User: The target is UPF0311 protein Saro_2237, from Sphingomonadales.

Target sequence: MTIALEHATDLVVELSPPREMGECPPGTRRIIPIVGGTASGPLLSGRILPIGADWQTVLAGGIADLDARYAIEMADGAVIEVVSQGIRHASAEVHARIASGEQVDPSEYYMRTAIRLETGHPAHDWVNRALFLAKGGKVGNTVRLSVYKVG

Starting minibinder: GVPPEENARLVREIRVLLKRLEKADKPEMESLAVELQDIIQFLNSEDKKELSKIMLDIIRRKQQ

Modelled complex:
């Protein structure tokens, strides 16, 4: 028995600077606001609303525990909530190379999230009955996610 | 970039983190690199170039 993945959408998530919560019991925590962006793909397209954030925890060993909530507004006015939870991990050198502006192949780091989508709009409510996975990368002030429906 | 006042605030935060990076052991260095990368991306071009170079130099030296 195998699991199939179907490409659903590509997200460009626009960010603003982290708001630092500081050193909390699980690690350094911050809130990283989401200020806009786009969704474009075969199953889902729209704009990302400026009403969410990633409540990120930096864990031991260079692990970013990602916990984002935001929304996509479709051309027909439907609003789809996004909950995206996952991991970003890379070596210290890879992080430094990204910071310096070097092009870093996405295979040199790990950024994966599990995604839940939800809406009450009847044209799009199929999202309520599916699970999604994403492969991510950081590009400037954005996070880019290739999102796949689990078949 | 962000507004100048925000850019200046981020620079001050980054310099504190770079001082910690200089003295960090390997596990802390890996975590500080996450923190630094996430913040440096928002700097103006001049500060981004300067501070990312310092970060990279420290990390490469420590990995020798």
């Amino acid at each position: 028995m195998t699991i199939a993945l179907e490409h659903a959408t590509d997200l460009v998530v626009e960010l603003s600077p982290p708001r630092e919560m500081g050193e909390c019991p699980p690690g350094t925590r911050r809130i990283i606001p989401i200020v806009g962006g786009t969704a474009s793909g075969p199953l889902l397209s729209g704009r990302i609303l400026p009403i969410g954030a990633d409540w990120q925890t930096v864990l031991a060993g260079g692990i970013a525990d990602l916990d984002a909530r935001y929304a996509i507004e479709m051309a027909d006015g439907a609003v789809i909530e996004v909950v995206s939870q996952g991991i970003r991990h890379a070596s210290a050198e890879v992080h430094a190379r990204i910071a310096s502006g070097e092009q870093v192949d996405p295979s040199e780091y790990y950024m994966r999230t599990a995604i839940r989508l939800e809406t009450g709009h009847p044209a799009h409510d199929w999202v309520n009955r599916a699970l999604f996975l994403a492969k991510g990368g950081k590009v400037g002030n954005t996070v880019r996610l290739s999102v796949y429906k689990v078949g | 970039g962000v507004p100048p006042e925000e850019n200046a605030r981020l620079v001050r935060e980054i310099r504190v983190l770079l001082k910690r990076l200089e003295k960090a052991d390997k596990p802390e260095m890996e975590s500080l690199a996450v923190e630094l990368q996430d913040i440096i991306q928002f700097l103006n071009s001049e500060d981004k170039k300067e501070l990312s170079k310092i970060m990279l130099d420290i990390i490469r030296r420590k990995q020798q």

Expert: All structures and binding effects here are model predictions, and experiments might show something different.

User: What happens when the binder takes E30D and F42E?

Expert: The calculation strongly disfavors this mutant. On the binder's second helix, F42 lies against the target's L15, S16, P17, P18 and N141, whereas E42 reaches only P17. D30 keeps the contact E30 has with target G61. The likely cost is replacing a broad aromatic ring with a charge on a proline-rich surface. The starting design remains the incumbent.

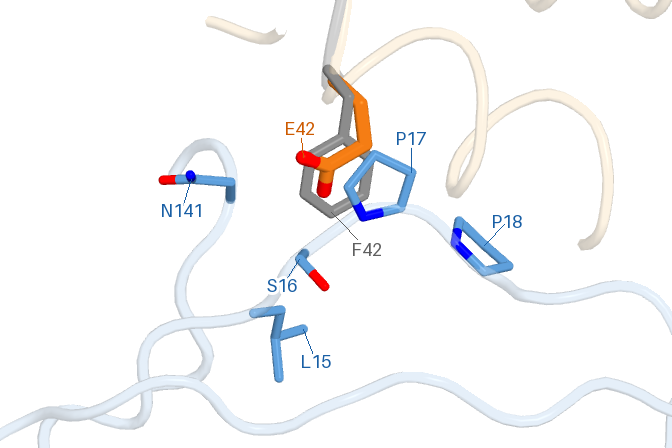
F42E beside target L15, S16, P17, P18 and N141, with the old side chain gray, the new one orange and target residues blue. Dashes in these pictures mark polar contacts in a single prediction; a bond that most other predictions lack is treated as absent in the text.

User: And E30D with E35R?

Expert: In silico, this one ties with the incumbent and is not kept. Binder E35 hydrogen-bonds to target T28. R35 gives up that bond, forms a salt bridge with target E23 and touches T28 and V58, but sits near the target's positive R30. Gains and costs may cancel. D30 seems tolerable, which points further to F42E in the previous mutant.

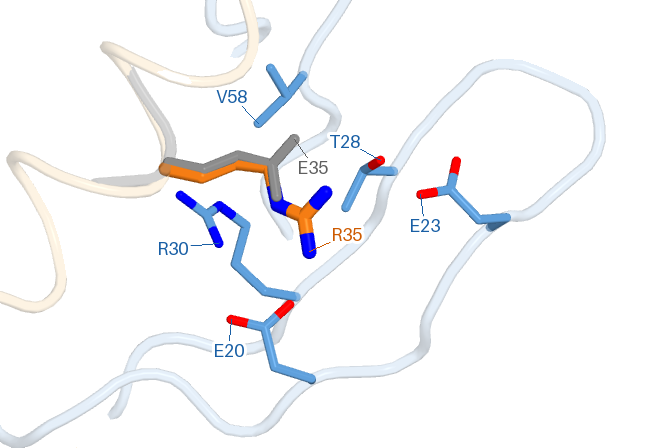
E35R with target E20, E23, T28, R30 and V58.

User: How about E6W, R9F and R20Q on the first helix?

Expert: They underperform badly in silico, and the mutant cannot be placed reliably on the target. In the incumbent, binder E6 pairs with target R19 and binder R20 with target E23. Removing those salt bridges may outweigh any relief from moving the charge of binder R9 away from R19, but the mutations cannot be judged separately.

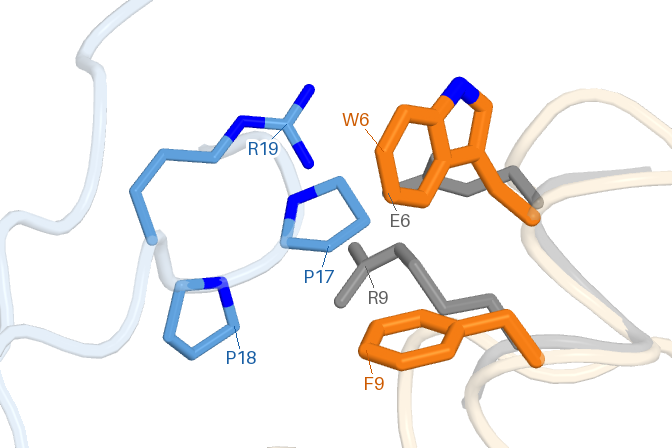
E6W and R9F overlaid on the incumbent's pose, near target P17, P18 and R19.

User: What do S31T, A33M and V34I do?

Expert: The trio is heavily disfavored by the calculation, with no dependable binding geometry. Binder S31 normally hydrogen-bonds to the backbone of target L59 and G62, A33 fits against A92 and H95, and V34 against V58, G62 and H95. Each replacement is larger, so crowding along this face of the second helix is a plausible cause.

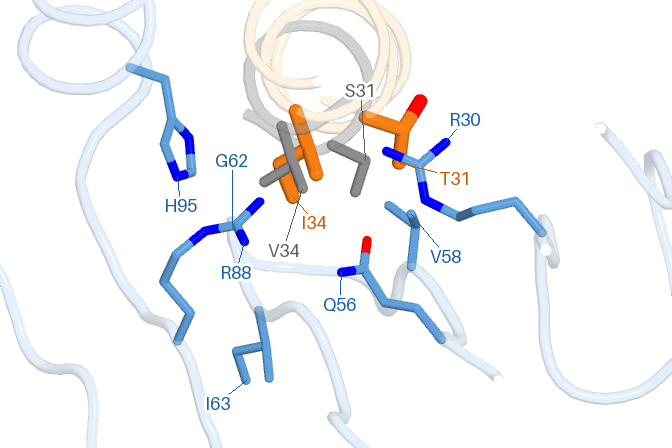
V34I and S31T among target R30, Q56, V58, G62, R88 and H95.

User: What about E35Q, D38N and F42Q?

Expert: This mutant underperforms in silico. Q35 preserves the hydrogen bond to target T28. Binder D38, however, forms salt bridges with target R30, R88 and K138, and neutral N38 only touches R30 and hydrogen-bonds to Q56. Q42 merely grazes target P18 and E20, and the first helix loses contacts with P17 and R19. The missing charge and the missing ring could both contribute.

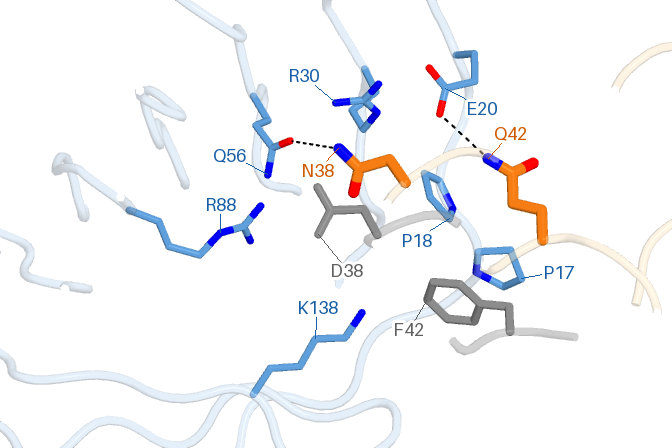
D38N and F42Q with target P17, P18, E20, R30, Q56, R88 and K138.

User: How do P27N, A33Y and F42S fare?

Expert: The calculation disfavors them by a wide margin and finds no trustworthy arrangement of the complex. Binder P27 only brushes target G61, so little contact is at stake there. Tyrosine may be too big for the space A33 occupies against target A92 and H95, while serine is probably too small to cover the patch beneath F42.

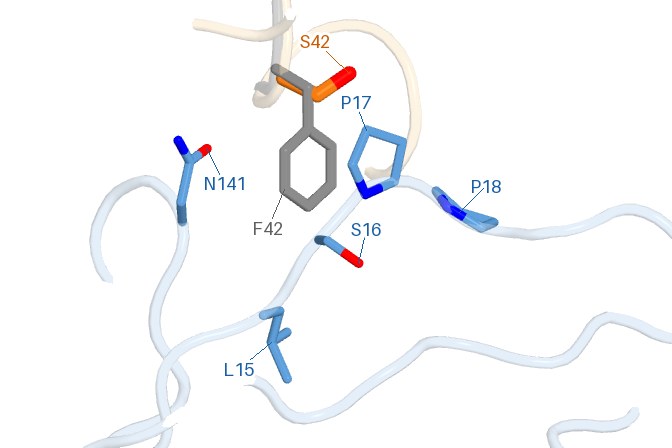
F42S overlaid on the incumbent's pose, by target L15, S16, P17, P18 and N141.

User: And R20L with S52D?

Expert: The pair underperforms severely in silico. L20 cannot make the salt bridge that binder R20 has with target E23. On the third helix, S52 rests against target A99 and S100, but D52 holds no lasting contact, perhaps because a carboxylate is poorly suited to that uncharged surface. Binder E6 also loses its bridge to target R19.

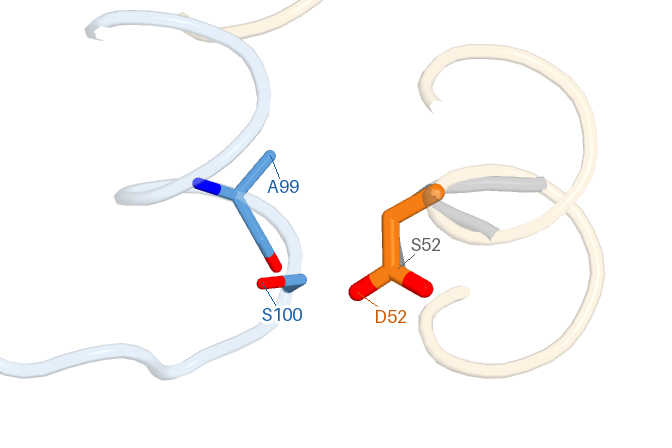
S52D next to target A99 and S100.

User: What comes of Q37W and I40M?

Expert: They are disfavored by the calculation. Binder Q37 lies among target H95, I98, A99 and K138. W37 adds R88 but leaves A99, which M40 touches just as I40 does. Binder S31 also loses its bond to the backbone of target L59. The bulky ring may shift the helix, and it offers no negative charge to the basic residues nearby.

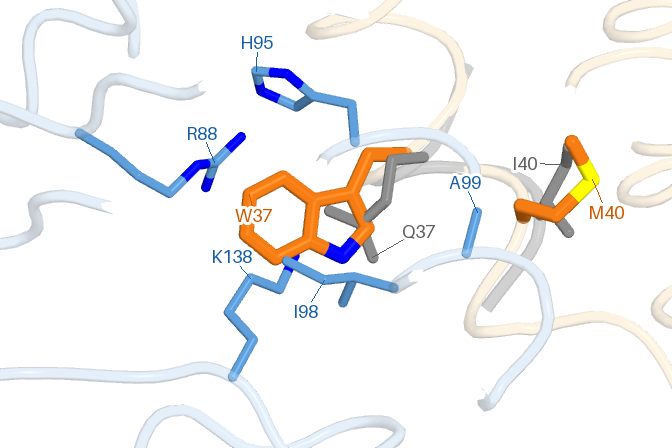
Q37W and I40M with target R88, H95, I98, A99 and K138.

User: What about Q37E and D38Q?

Expert: This mutant outperforms the starting design in silico and becomes the incumbent. E37 forms salt bridges with target R88 and K138 and a hydrogen bond to H95, while staying against I98 and A99. Q38 trades the salt bridges of D38 for hydrogen bonds to target R30 and Q56. In effect, the negative charge moves one position along the helix, where it seems to combine charge pairing with a close fit. Neither mutation can take the credit alone.

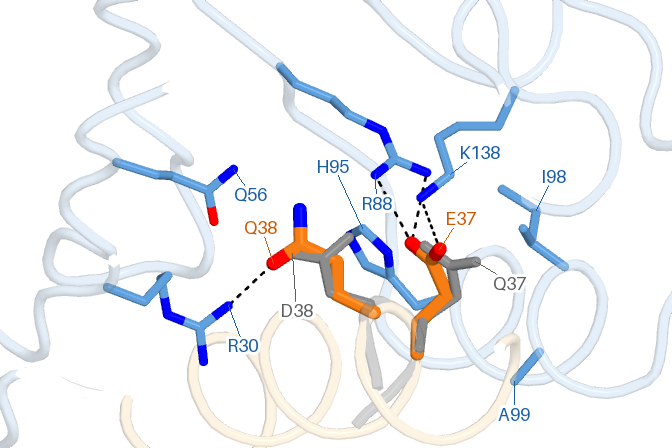
Q37E and D38Q among target R30, Q56, R88, H95, I98, A99 and K138.

User: How do L10I and R60L compare with that incumbent?

Expert: The calculation disfavors them. I10 meets target P17 as L10 does. L60 still touches target E93 but cannot form the salt bridge of R60, and binder Q38 loses its hydrogen bond to target R30. Leaving E93 without its positive partner is the most evident explanation.

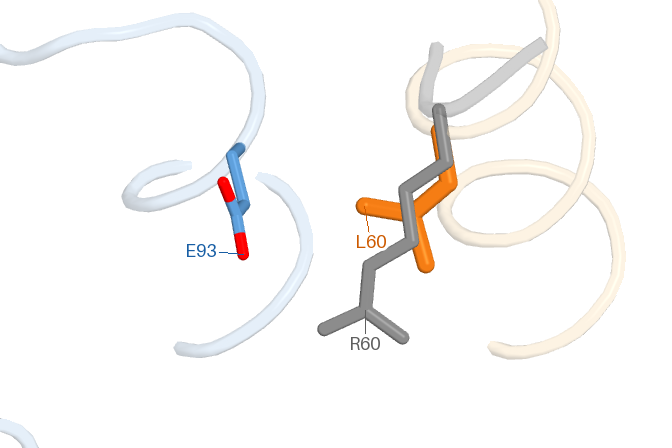
R60L beside target E93.

User: And S31N with K48R?

Expert: These are favored by the calculation, and both pass into the new incumbent. Where binder S31 bonds to the backbone of target L59, N31 bonds to that of G62 and leans on V58. R48 skims target A99 and S100, little more than K48 does. Binder Q38 exchanges its hydrogen bonds for close contact with target R30 and I32, and V34 gains a backbone hydrogen bond with R30. Asparagine may seat the helix better, though a contribution from R48 cannot be excluded.

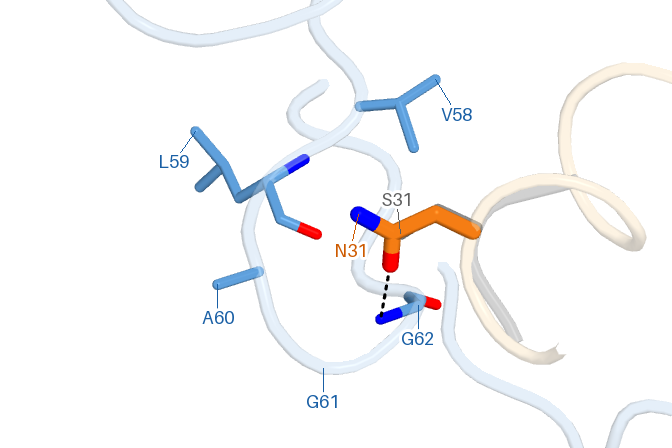
S31N alongside target V58, L59, A60, G61 and G62.

User: What do P3S, D57S and Q63E change?

Expert: The calculation sees essentially no difference, so the incumbent stays. Binder positions 3 and 57 have no persistent contact with the target before or after. Q63, near the end of the third helix, only brushes target E93, and E63 puts a like charge near it at no apparent net cost.

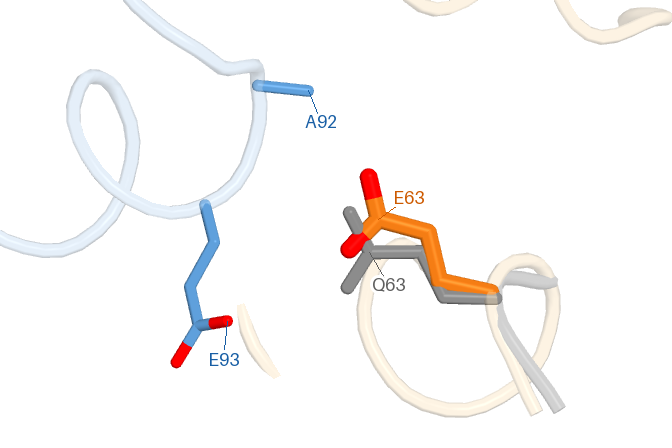
Q63E near target A92 and E93.

User: What about N31A and E37S?

Expert: The mutant falls far behind the incumbent in silico. A31 has no side-chain group to bond with the backbone of target G62 and hardly reaches V58 and L59. S37 retains only contact with target H95, giving up the bridges to R88 and K138, the hydrogen bond to H95 and the fit against I98 and A99. Both shortened side chains shed polar anchors, which probably accounts for the drop.

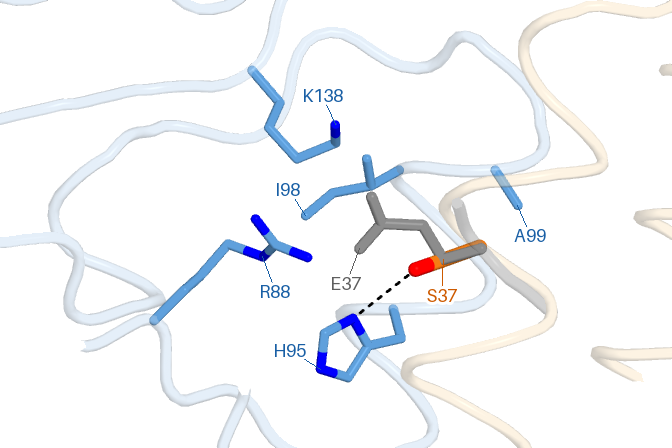
E37S with target R88, H95, I98, A99 and K138.

User: And V16A with Q63E?

Expert: They perform on a par with the incumbent in silico and are not adopted. Binder position 16, in the first helix, makes no sustained target contact as valine or alanine. E63 again lies near target E93, and the expected repulsion again has little visible effect.

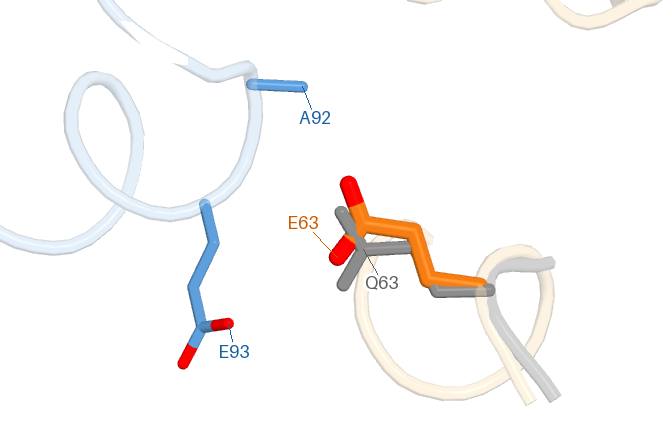
Q63E with target A92 and E93.

User: How do A33N and E37K turn out?

Expert: They are sharply disfavored by the calculation, which gives no credible placement for the binder. K37 would bring a positive charge to the spot where E37 pairs with target R88 and K138. N33 would put a larger, polar group against target A92 and H95. Either could unseat the helix.

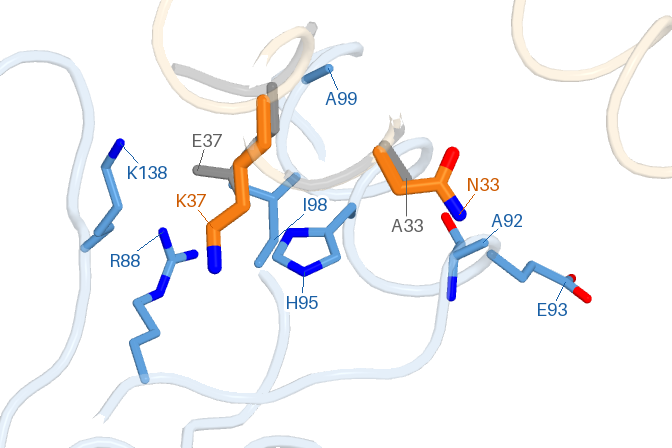
E37K and A33N overlaid on the incumbent's pose, among target R88, A92, E93, H95, I98, A99 and K138.

User: What about E6N and F42Y?

Expert: In silico, the pair underperforms. Y42 keeps most of the phenylalanine's contacts and adds a hydrogen bond to the backbone of target S16, but no longer reaches L15. N6 loses the salt bridge to target R19, and binder L10 comes away from P17. The first helix may have loosened, so this does not show that tyrosine itself is unsuitable.

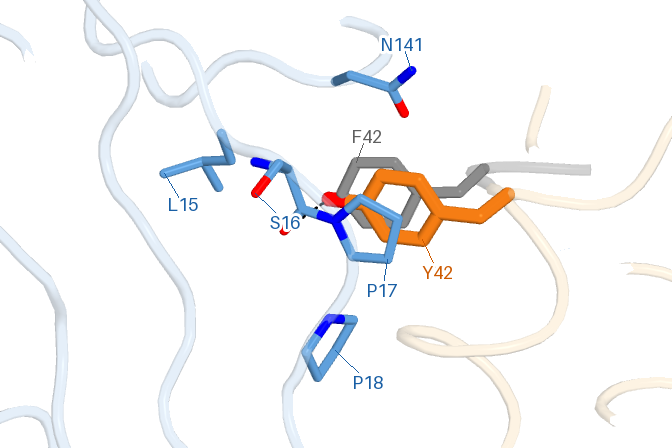
F42Y against target L15, S16, P17, P18 and N141.

User: And I14A, E46D and Q63E?

Expert: This combination outperforms the incumbent in silico and replaces it. Binder positions 14 and 46 have no stable target contact in either form, and E63 still sits near target E93. Elsewhere, binder Q41 gains a hydrogen bond to target N141, L56 meets E93, and the backbone hydrogen bond with target R30 passes from V34 to E35. The mutated residues' own contacts do not explain the gain. Since Q63E appears in mutants that change little, an indirect effect of I14A or E46D is possible.

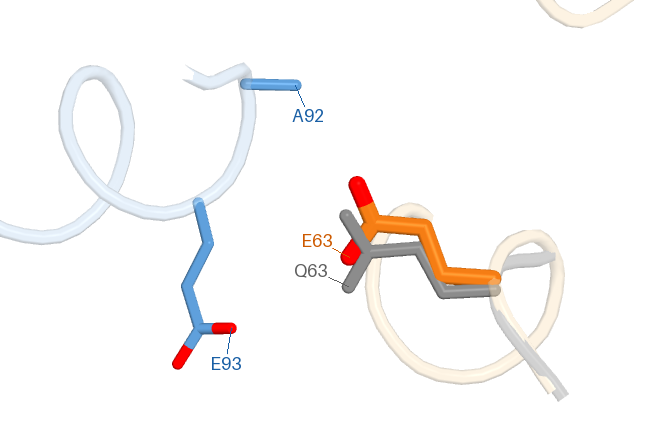
Q63E close to target A92 and E93.

User: Which design is best overall?

Expert: The latest incumbent, which the calculation favors greatly over the start and places confidently on the target. It carries I14A, S31N, Q37E, D38Q, E46D, K48R and Q63E.

Final sequence: GVPPEENARLVREARVLLKRLEKADKPEMENLAVELEQIIQFLNSDDRKELSKIMLDIIRRKEQ

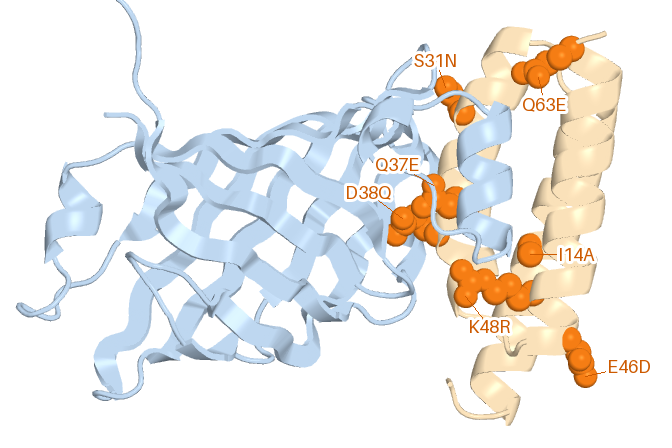
The whole final complex, with the target pale blue, the binder pale orange and side chains that differ from the start as orange spheres.

User: What does this target want from a binder?

Expert: The predictions favor an interface centered on the binder's second helix, though every mutant combines mutations, so preferences at single positions are inferred. They favor glutamate at 37, facing target R88, K138 and H95, with neutral glutamine at 38. Asparagine at 31 reaches the backbone of target G62, and Q41 bonds to K138, G140 and N141. Compact A33 and V34 fit by target H95, while phenylalanine at 42 covers L15 through P18. Position 35 appears more permissive.

On the flanking helices, the predictions favor keeping binder E6, R20 and R60 paired with target R19, E23 and E93 respectively, and a small, uncharged residue at 52 against A99 and S100. They argue against extra bulk at 33 and 34, a short, bulky or positive side chain at 37, a polar, nonaromatic residue at 42, and removing those flanking salt bridges.